Designing a minibinder for an Actinomadura tRNA adenosine deaminase-associated protein

Target sequence: MHTFAAVFARAPEGWSGAETPLDEAEDVADVADLMRGVAAETAGDPVLLLVEEDDDWFGVLRMDAMGEPRAYVSAVRDDGLGALFRPLFEDVPTGSAGGDPAVLRDLGVDPARLGDLGDRALPGDPLGALAELAGFADEFDRLRDA

Starting binder sequence: NRLGYTEGEQREILAQLSSLMLFLWIMIQMVKIKIKKNKGISKDTTELEEELAELQEMLAEAEEMYAEVAA

Predicted starting complex, target first:
């Protein structure tokens, strides 16, 4: 089992990112509090949390300075890391995509592209593709390839 | 810059320090969550508080280095 979780914040100086172990987060409120703190520490807007579990599913949570938080997961899961985010998608059947596929549209990730990455039939690196499209590939690669 | 780095070297070092500082800050928040959870169930927090102090010291050192490189 291999999990990846990292935050990325777009500050005035550019993007910065760091791995974010979620082992001690008990619910999505803990994650939201963390992301709000990252926004304050970096002057970041937006702040993104990118998550991935094995070759199974990925997710994006987004917090803006103005507006409500948004999220997208390629598949809703009941166990593992996915269980942490399950309450955001109560009405979505397990295994189905959940949330807002337009979550990164203003950053250059078309909703159809995001949906295609989530409905993959072949192995790939969907978070790497998102980072490249949204403009923080260097920051993402530094964390993934370390 | 005053430490003898080229602008490219300075920029790369500052980027690495920024990433390190953010990571340390996040780890500090995670340890704080563990401490709060353990106190809520009356579980010992001594080792976690020692870890927190170490992380805070590391963050302070990274912040100092960032300031020296940025000057």
């Amino acid at each position: 089992m291999h999990t990846f979780a990292a935050v990325f914040a777009r500050a005035p100086e550019g993007w910065s990112g760091a791995e974010t172990p979620l082992d001690e987060a008990e619910d999505v409120a803990d994650v939201a509090d963390l992301m709000r703190g990252v926004a304050a520490e970096t002057a970041g807007d937006p702040v993104l949390l990118l998550v991935e579990e094995d070759d199974d599913w990925f997710g994006v949570l987004r917090m803006d300075a103005m507006g409500e938080p948004r999220a997208y997961v390629s598949a809703v899961r009941d166990d593992g890391l996915g269980a942490l985010f399950r309450p955001l998608f109560e009405d979505v059947p397990t295994g189905s995509a959940g949330g807002d596929p337009a979550v990164l549209r203003d950053l250059g990730v078309d909703p159809a592209r995001l949906g295609d990455l989530g409905d993959r039939a072949l192995p790939g690196d969907p978070l790497g593709a998102l980072a490249e499209l949204a403009g923080f590939a260097d920051e993402f690669d530094r964390l993934r390839d370390a | 810059n005053r430490l003898g780095y080229t602008e490219g070297e300075q920029r790369e070092i500052l980027a690495q320090l920024s990433s390190l500082m953010l990571f340390l800050w996040i780890m500090i928040q995670m340890v704080k969550i563990k401490i709060k959870k353990n106190k809520g169930i009356s579980k010992d927090t001594t080792e976690l508080e020692e870890e927190l102090a170490e992380l805070q010291e590391m963050l302070a050192e990274a912040e100092e280095m960032y300031a020296e490189v940025a000057a």

The target is a tRNA adenosine deaminase-associated protein from Actinomadura, possibly just one domain of it, and the binder has 71 residues. Nothing here is measured: all structures and effects on binding are computed predictions.

The site combines a strand around the target's Gly17 and Ala18, an acidic loop running from Thr20 to Glu26, and a helix carrying Leu34, Val38 and Glu41. The binder lays its first helix across them, with largely nonpolar residues in the middle and lysines near the acidic loop. Each mutant is built on the current lead and compared with it, beginning with the starting design.

1. Problem: What does S19L/L22I do? The binder's Ser19 hydrogen-bonds to the backbone of the target's Gly17, and its Leu22 rests on the target's Gly17, Ala18 and Val38. Solution: The mutant is predicted to bind much more weakly, with no reliable placement on the target. Leucine cannot make serine's side-chain hydrogen bond, and isoleucine branches closer to the backbone than leucine. Either could spoil the fit against the strand.

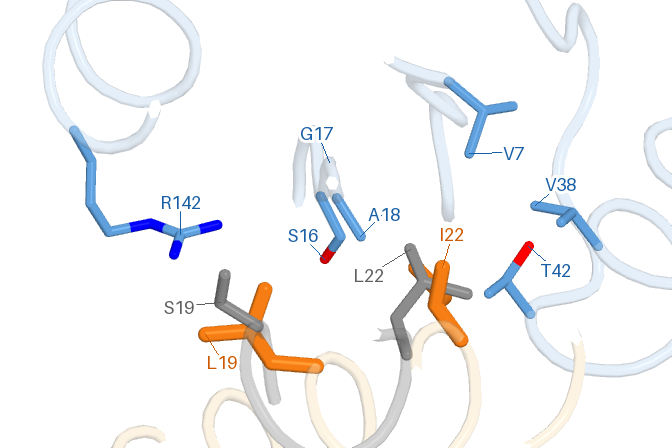
L22I and S19L near the target's Gly17, Ala18 and Val38, with old side chains in gray, new ones in orange and target residues in blue. The close-ups each come from a single predicted structure, whose polar contacts are dashed; the discussion ignores those that don't recur across predictions.

2. Problem: How does L22Y/F23L/I33T fare? In the binder, Leu22 sits between the target's strand and helix, Phe23 grazes the target's Ala18 and Glu19, and Ile33 lies against its Glu24. Solution: Predicted binding falls sharply, and no convincing complex emerges. Tyrosine may be too bulky for leucine's place, though the other mutations could also contribute.

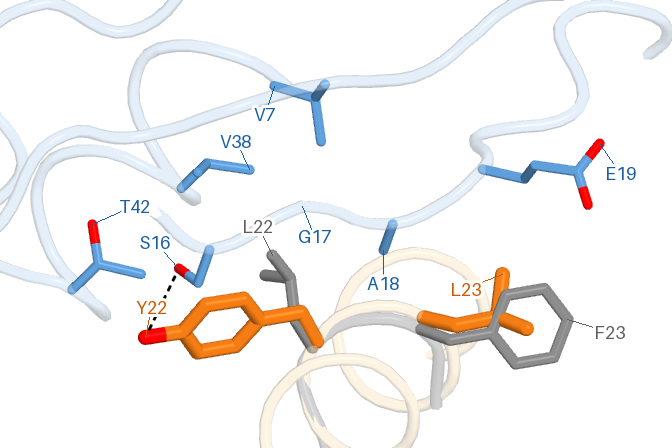
L22Y and F23L beside the target's Gly17, Ala18, Glu19 and Val38.

3. Problem: What follows from E12R/L22F/F23Y? The binder's Glu12 brushes the target's Arg142, while its Leu22 and Phe23 flank the target's Ala18. Solution: Together these are predicted to weaken binding greatly, leaving the binder's position uncertain. A ring at position 22 may crowd the strand, and an arginine at 12 could repel the target's Arg142.

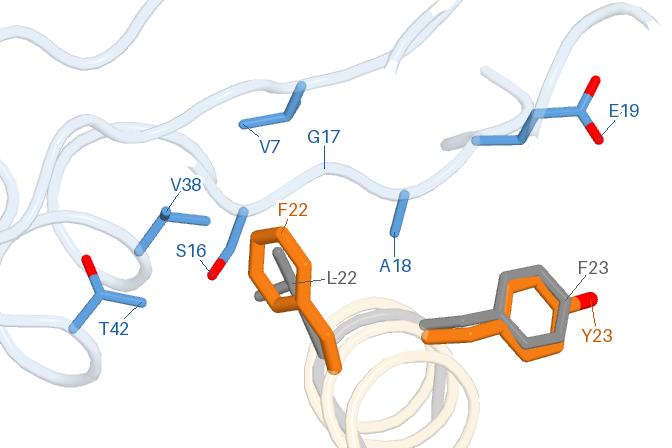
L22F and F23Y with the target's Gly17, Ala18, Glu19 and Val38.

4. Problem: What is the effect of L22V/I26V/K37R? Besides Leu22, this changes the binder's Ile26, which touches the target's Thr20 and Leu34, and its Lys37, which forms a salt bridge with the target's Glu26. Solution: The mutant is predicted to bind more weakly. The binder's Arg37 pairs with the target's Glu24 and Glu26, and its Ser19 gains a hydrogen bond to the target's Arg142. However, the binder's Val22 misses the target's Gly17, its Trp25 loses Val38 and the hydrogen bond to Glu41, and its Gln29 leaves Leu34. The added polar contacts apparently cannot make up for thinner packing.

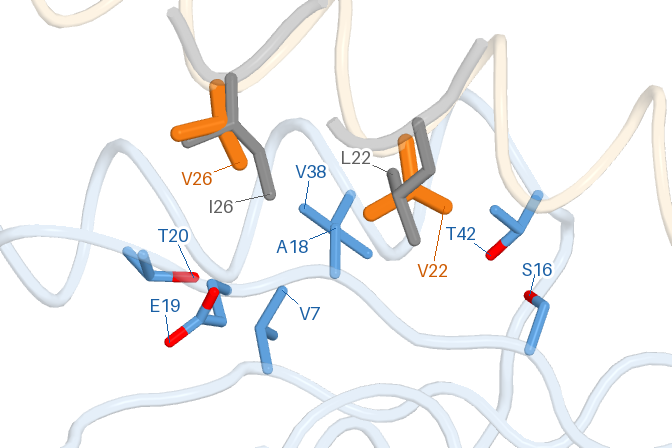
L22V and I26V near the target's Ala18, Thr20 and Val38.

5. Problem: What happens with F23P alone? The binder's Phe23 makes only glancing contact with the target's Ala18 and Glu19. Solution: Binding is predicted to be far weaker, and the model finds no dependable pose. Proline lacks the backbone amide hydrogen that a helix needs, so it probably distorts the binding helix even from this peripheral position.

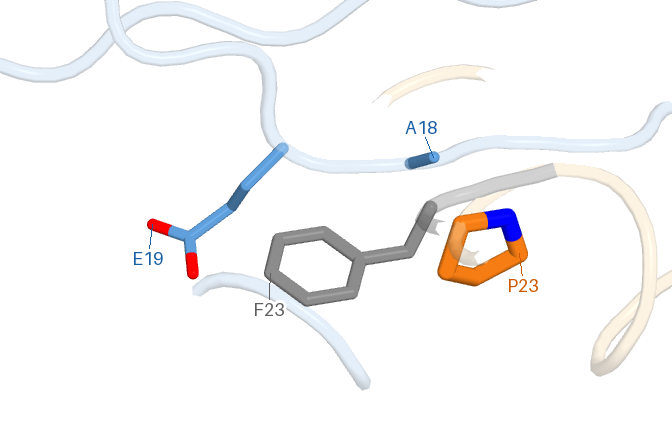
F23P next to the target's Ala18 and Glu19.

6. Problem: How does the binder respond to S19A/L22M/I26V? Its Ser19 bonds to the target's Gly17, its Leu22 covers Ala18 and Val38, and its Ile26 meets Thr20 and Leu34. Solution: The combination is predicted to weaken binding severely. The binder's Ala19 has no hydroxyl to offer, and its Met22 leaves the target's Val38 for Val7, Phe8, Ala9 and Ser16. Its Val26 loses the target's Leu34, and its Trp25 no longer bonds to Glu41. Reaching further over the strands seems a poor trade for contact with the target's helix.

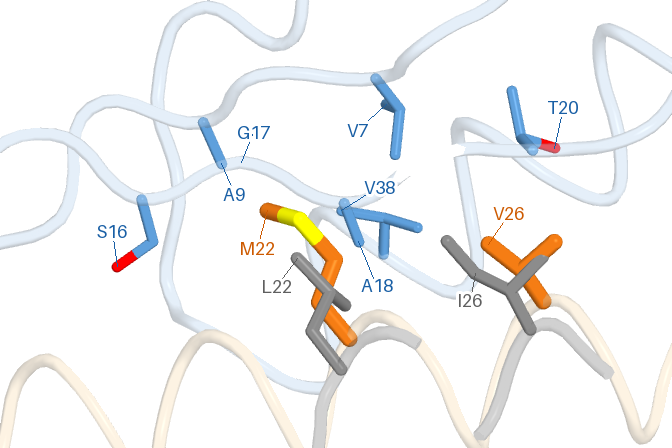
L22M and I26V among the target's Val7, Ala9, Gly17, Ala18, Thr20 and Val38.

7. Problem: What does L22P do by itself? The binder's Leu22 spans the target's Gly17, Ala18 and Val38. Solution: This mutant is predicted to bind much more weakly and cannot be placed with confidence. Proline shortens the side chain and strains the helix, so the result need not reflect lost packing alone.

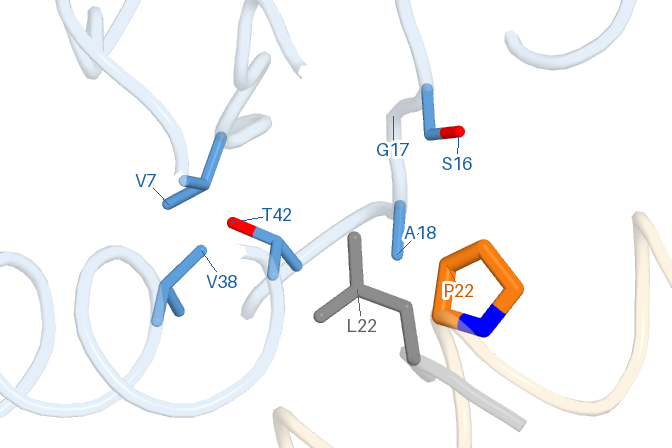
L22P facing the target's Gly17, Ala18 and Val38.

8. Problem: Where does S19L/I26A/K37N take the design? The original binder residues supply the hydrogen bond to the target's Gly17, packing against Thr20 and Leu34, and the salt bridge to Glu26. Solution: Predicted binding drops steeply, with no trustworthy arrangement of the chains. The mutations remove a hydroxyl, nonpolar bulk and a positive charge, probably loosening the helix all along its length.

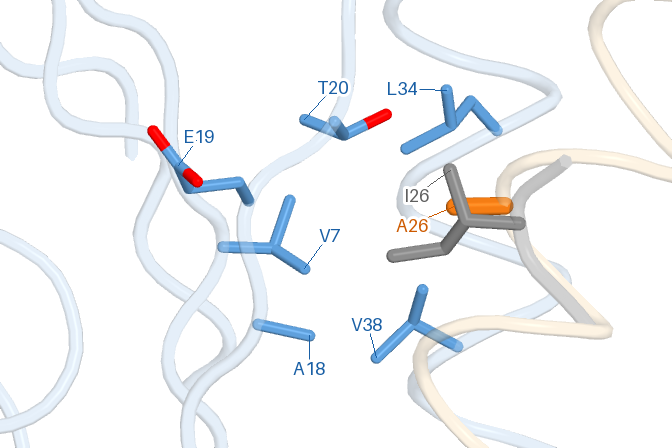
I26A near the target's Thr20, Leu34 and Val38.

9. Problem: How does I26F compare? The binder's Ile26 nestles against the target's Thr20 and Leu34. Solution: The mutation is predicted to weaken binding. The ring keeps both partners and adds the target's Pro21 and Leu22, while the binder's Met30 picks up the target's Glu24. The contacts do not explain the decline, though the rigid ring may fit less comfortably than isoleucine.

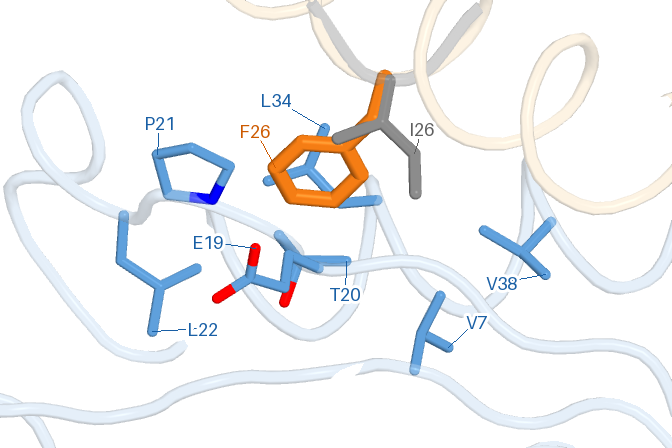
I26F with the target's Thr20, Pro21, Leu22 and Leu34.

10. Problem: What comes of L22E/I33V? The binder's Leu22 contacts the target's Gly17, Ala18 and Val38, and its Ile33 contacts Glu24. Solution: The pair is predicted to bind far more weakly, without a credible pose. Burying a charge in a nonpolar patch of an acidic target is the likelier cost, although the shorter valine is not tested separately.

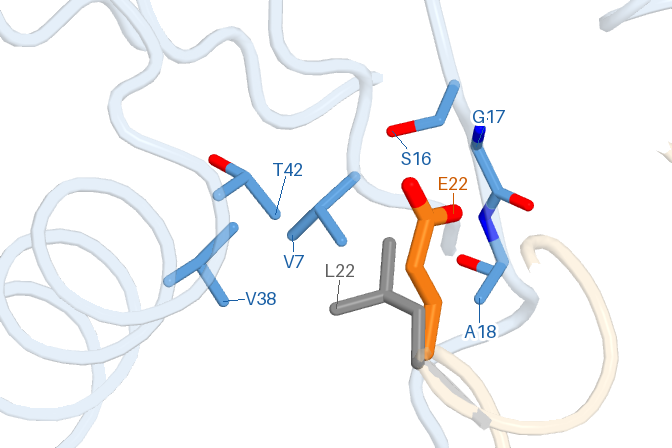
L22E, laid onto the earlier design's pose, by the target's Gly17, Ala18 and Val38.

11. Problem: What does I26V/M27D/I33S change? The binder's Ile26 leans on the target's Thr20 and Leu34, its Met27 on Pro21, and its Ile33 on Glu24. Solution: A large loss of binding is predicted, and the placement becomes unreliable. Every mutation trims nonpolar surface, and aspartate brings negative charge toward an already acidic loop, so several causes are plausible.

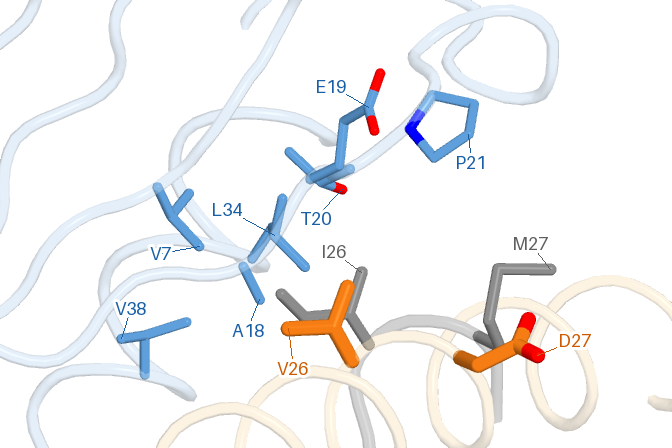
I26V and M27D beside the target's Thr20, Pro21 and Leu34.

12. Problem: How does F23I/K37N turn out? The binder's Phe23 skims the target's Ala18 and Glu19, and its Lys37 pairs with the target's Glu26. Solution: These mutations are predicted to weaken binding greatly, and no well-defined complex results. Short, neutral asparagine cannot replace the salt bridge, but isoleucine, which suits helices only moderately, may share the responsibility.

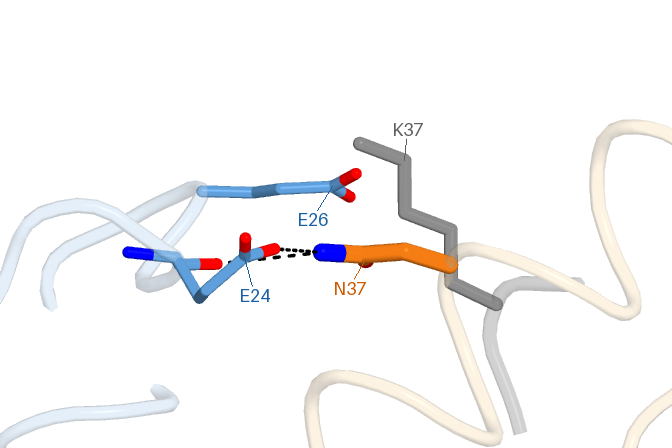
K37N near the target's Glu24 and Glu26.

13. Problem: What about F23H/K34A? The binder's Phe23 lies at the edge of the target's strand, and its Lys34 rests against the target's Glu24. Solution: Predicted binding is essentially unchanged, and the starting design remains the current lead. The binder's His23 hydrogen-bonds to the backbone of the target's Glu19 and touches Pro21, while its Ala34 still meets Glu24. Both positions may be forgiving, or a gain at one may offset a loss at the other.

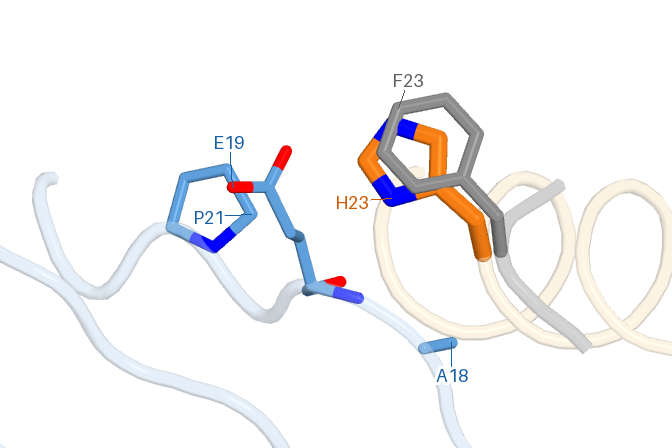
F23H with the target's Ala18, Glu19 and Pro21.

14. Problem: What results from E12A/I26A/M27V? The binder's Glu12 only just reaches the target's Arg142, while its Ile26 and Met27 cover the target's Thr20, Pro21 and Leu34. Solution: The mutant is predicted to bind much more weakly, with its position unresolved. Shrinking neighboring side chains probably leaves a gap in the middle of the interface, though losing the glutamate could matter too.

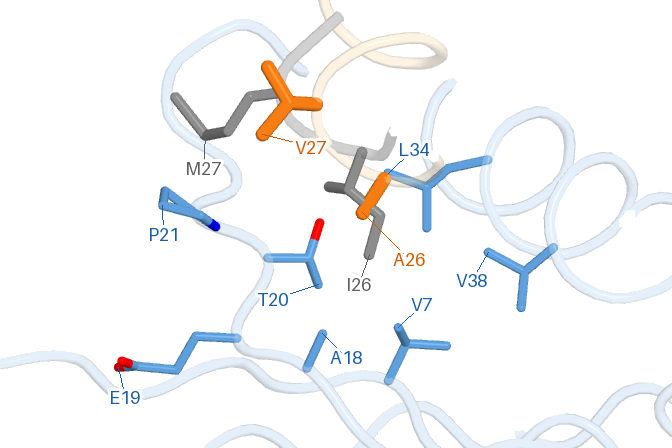
I26A and M27V near the target's Thr20, Pro21 and Leu34.

15. Problem: What does M30R do? The binder's Met30 lies against the target's Leu34. Solution: The mutation is predicted to strengthen binding, and this mutant becomes the current lead. Arginine turns to the target's loop, hydrogen-bonding to the backbone of Pro21, lying along Pro21 and Glu24, and forming a salt bridge with Asp23. Engaging the loop appears to outweigh the loss of contact with the target's Leu34, both here and at the binder's Gln29.

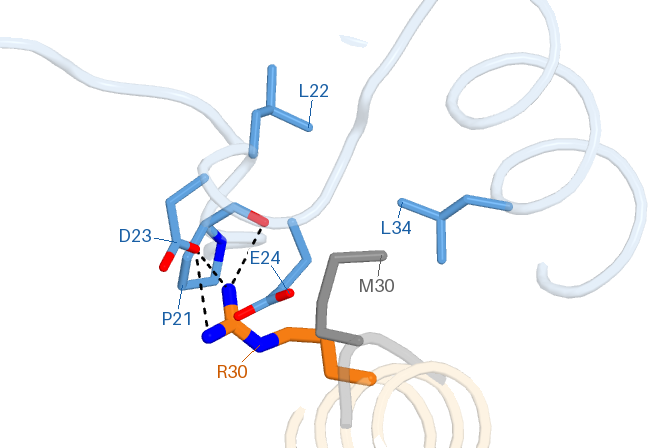
M30R with the target's Pro21, Asp23, Glu24 and Leu34.

16. Problem: How does F23Y/R30W/E47G fare? The binder's Phe23 grazes the target's strand, its Arg30 holds the target's Pro21, Asp23 and Glu24, and its Glu47, on the second helix, has no lasting target contact. Solution: The mutant is predicted to bind more tightly, and all three mutations carry forward. The binder's Trp30 gives up the salt bridge but hydrogen-bonds to the target's Thr20 and the Pro21 backbone, and presses against Pro21, Glu24, Ala25, Asp30 and Leu34. The binder's Gln29 also regains the target's Leu34. Its Tyr23 remains peripheral and its Gly47 stays clear of the target, so tryptophan bridging loop and helix is the likeliest explanation, though it is not isolated.

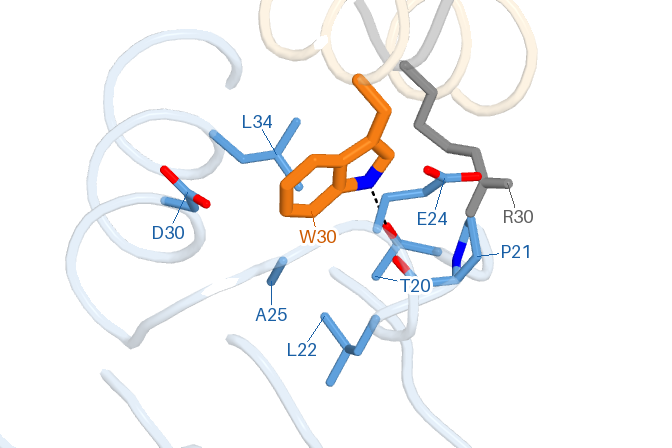
R30W among the target's Thr20, Pro21, Glu24, Ala25, Asp30 and Leu34.

17. Problem: What is the effect of W25T/A60K? The binder's Trp25 covers the target's Gly37, Val38 and Glu41 and hydrogen-bonds to Glu41, while its Ala60 makes no persistent target contact. Solution: The pair is predicted to strengthen binding greatly and becomes the current lead. The binder's Thr25 still touches the target's Val38 and Glu41, without the hydrogen bond. Its Ile26 trades the target's Val38 for Ala18, its Gln29 reaches Gly37, and its Ile33 reaches Asp33. Removing the large ring may let the helices settle together. The binder's Lys60 stays off the interface, but its charge could also help against this acidic target.

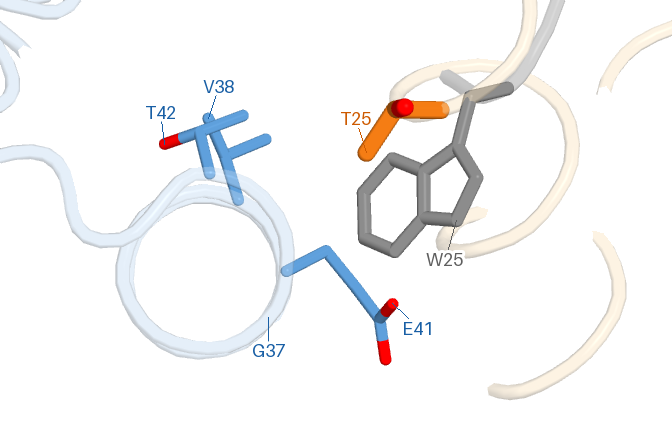
W25T beside the target's Gly37, Val38, Glu41 and Thr42.

The best design overall carries F23Y/W25T/M30W/E47G/A60K relative to the start. It is predicted to bind far more tightly than the starting design, with a confidently modelled interface.

Final binder sequence: NRLGYTEGEQREILAQLSSLMLYLTIMIQWVKIKIKKNKGISKDTTGLEEELAELQEMLKEAEEMYAEVAA

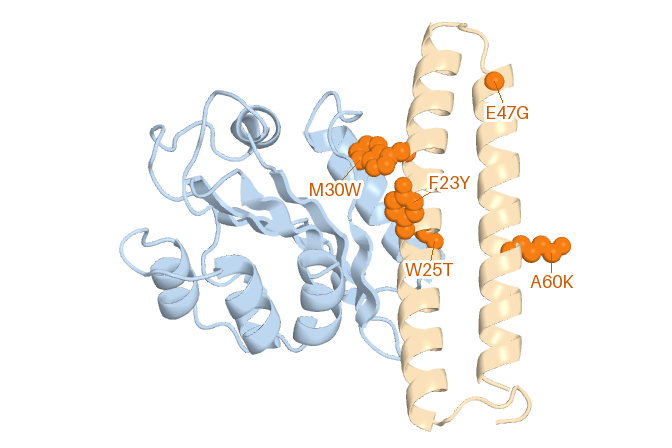
The final complex, with the target in pale blue, the binder in pale orange and side chains that differ from the start as orange spheres.

So what does this target want? The predictions favor an unbroken helix with medium-sized nonpolar side chains at its center: the binder's Leu22 against the target's Ser16, Gly17 and Ala18, and its Ile26 against Val7, Ala18, Thr20 and Leu34. Every mutant altering either is predicted to bind more weakly, though most carry other mutations too. Binder position 30 favors a large side chain that can hydrogen-bond to the target's loop, with tryptophan also reaching the target's helix. At binder position 25, the small threonine appears preferable to tryptophan.

Around this core, the favored design keeps the binder's Ser19 bonded to the target's Gly17 backbone, Met27 on Pro21, and Gln29 and Ile33 along the target's helix. Complementary charges line the ends: the binder's Glu12 pairs with the target's Arg142, its Lys34 with Glu24, and its Lys37 with Glu26 and Asp30. Binder position 23 appears to accept several aromatic rings. The predictions argue against proline in the binding helix, against shrinking or enlarging positions 22 and 26 and, less firmly, against placing acidic residues at 22 or 27 or removing the positive charge at 37.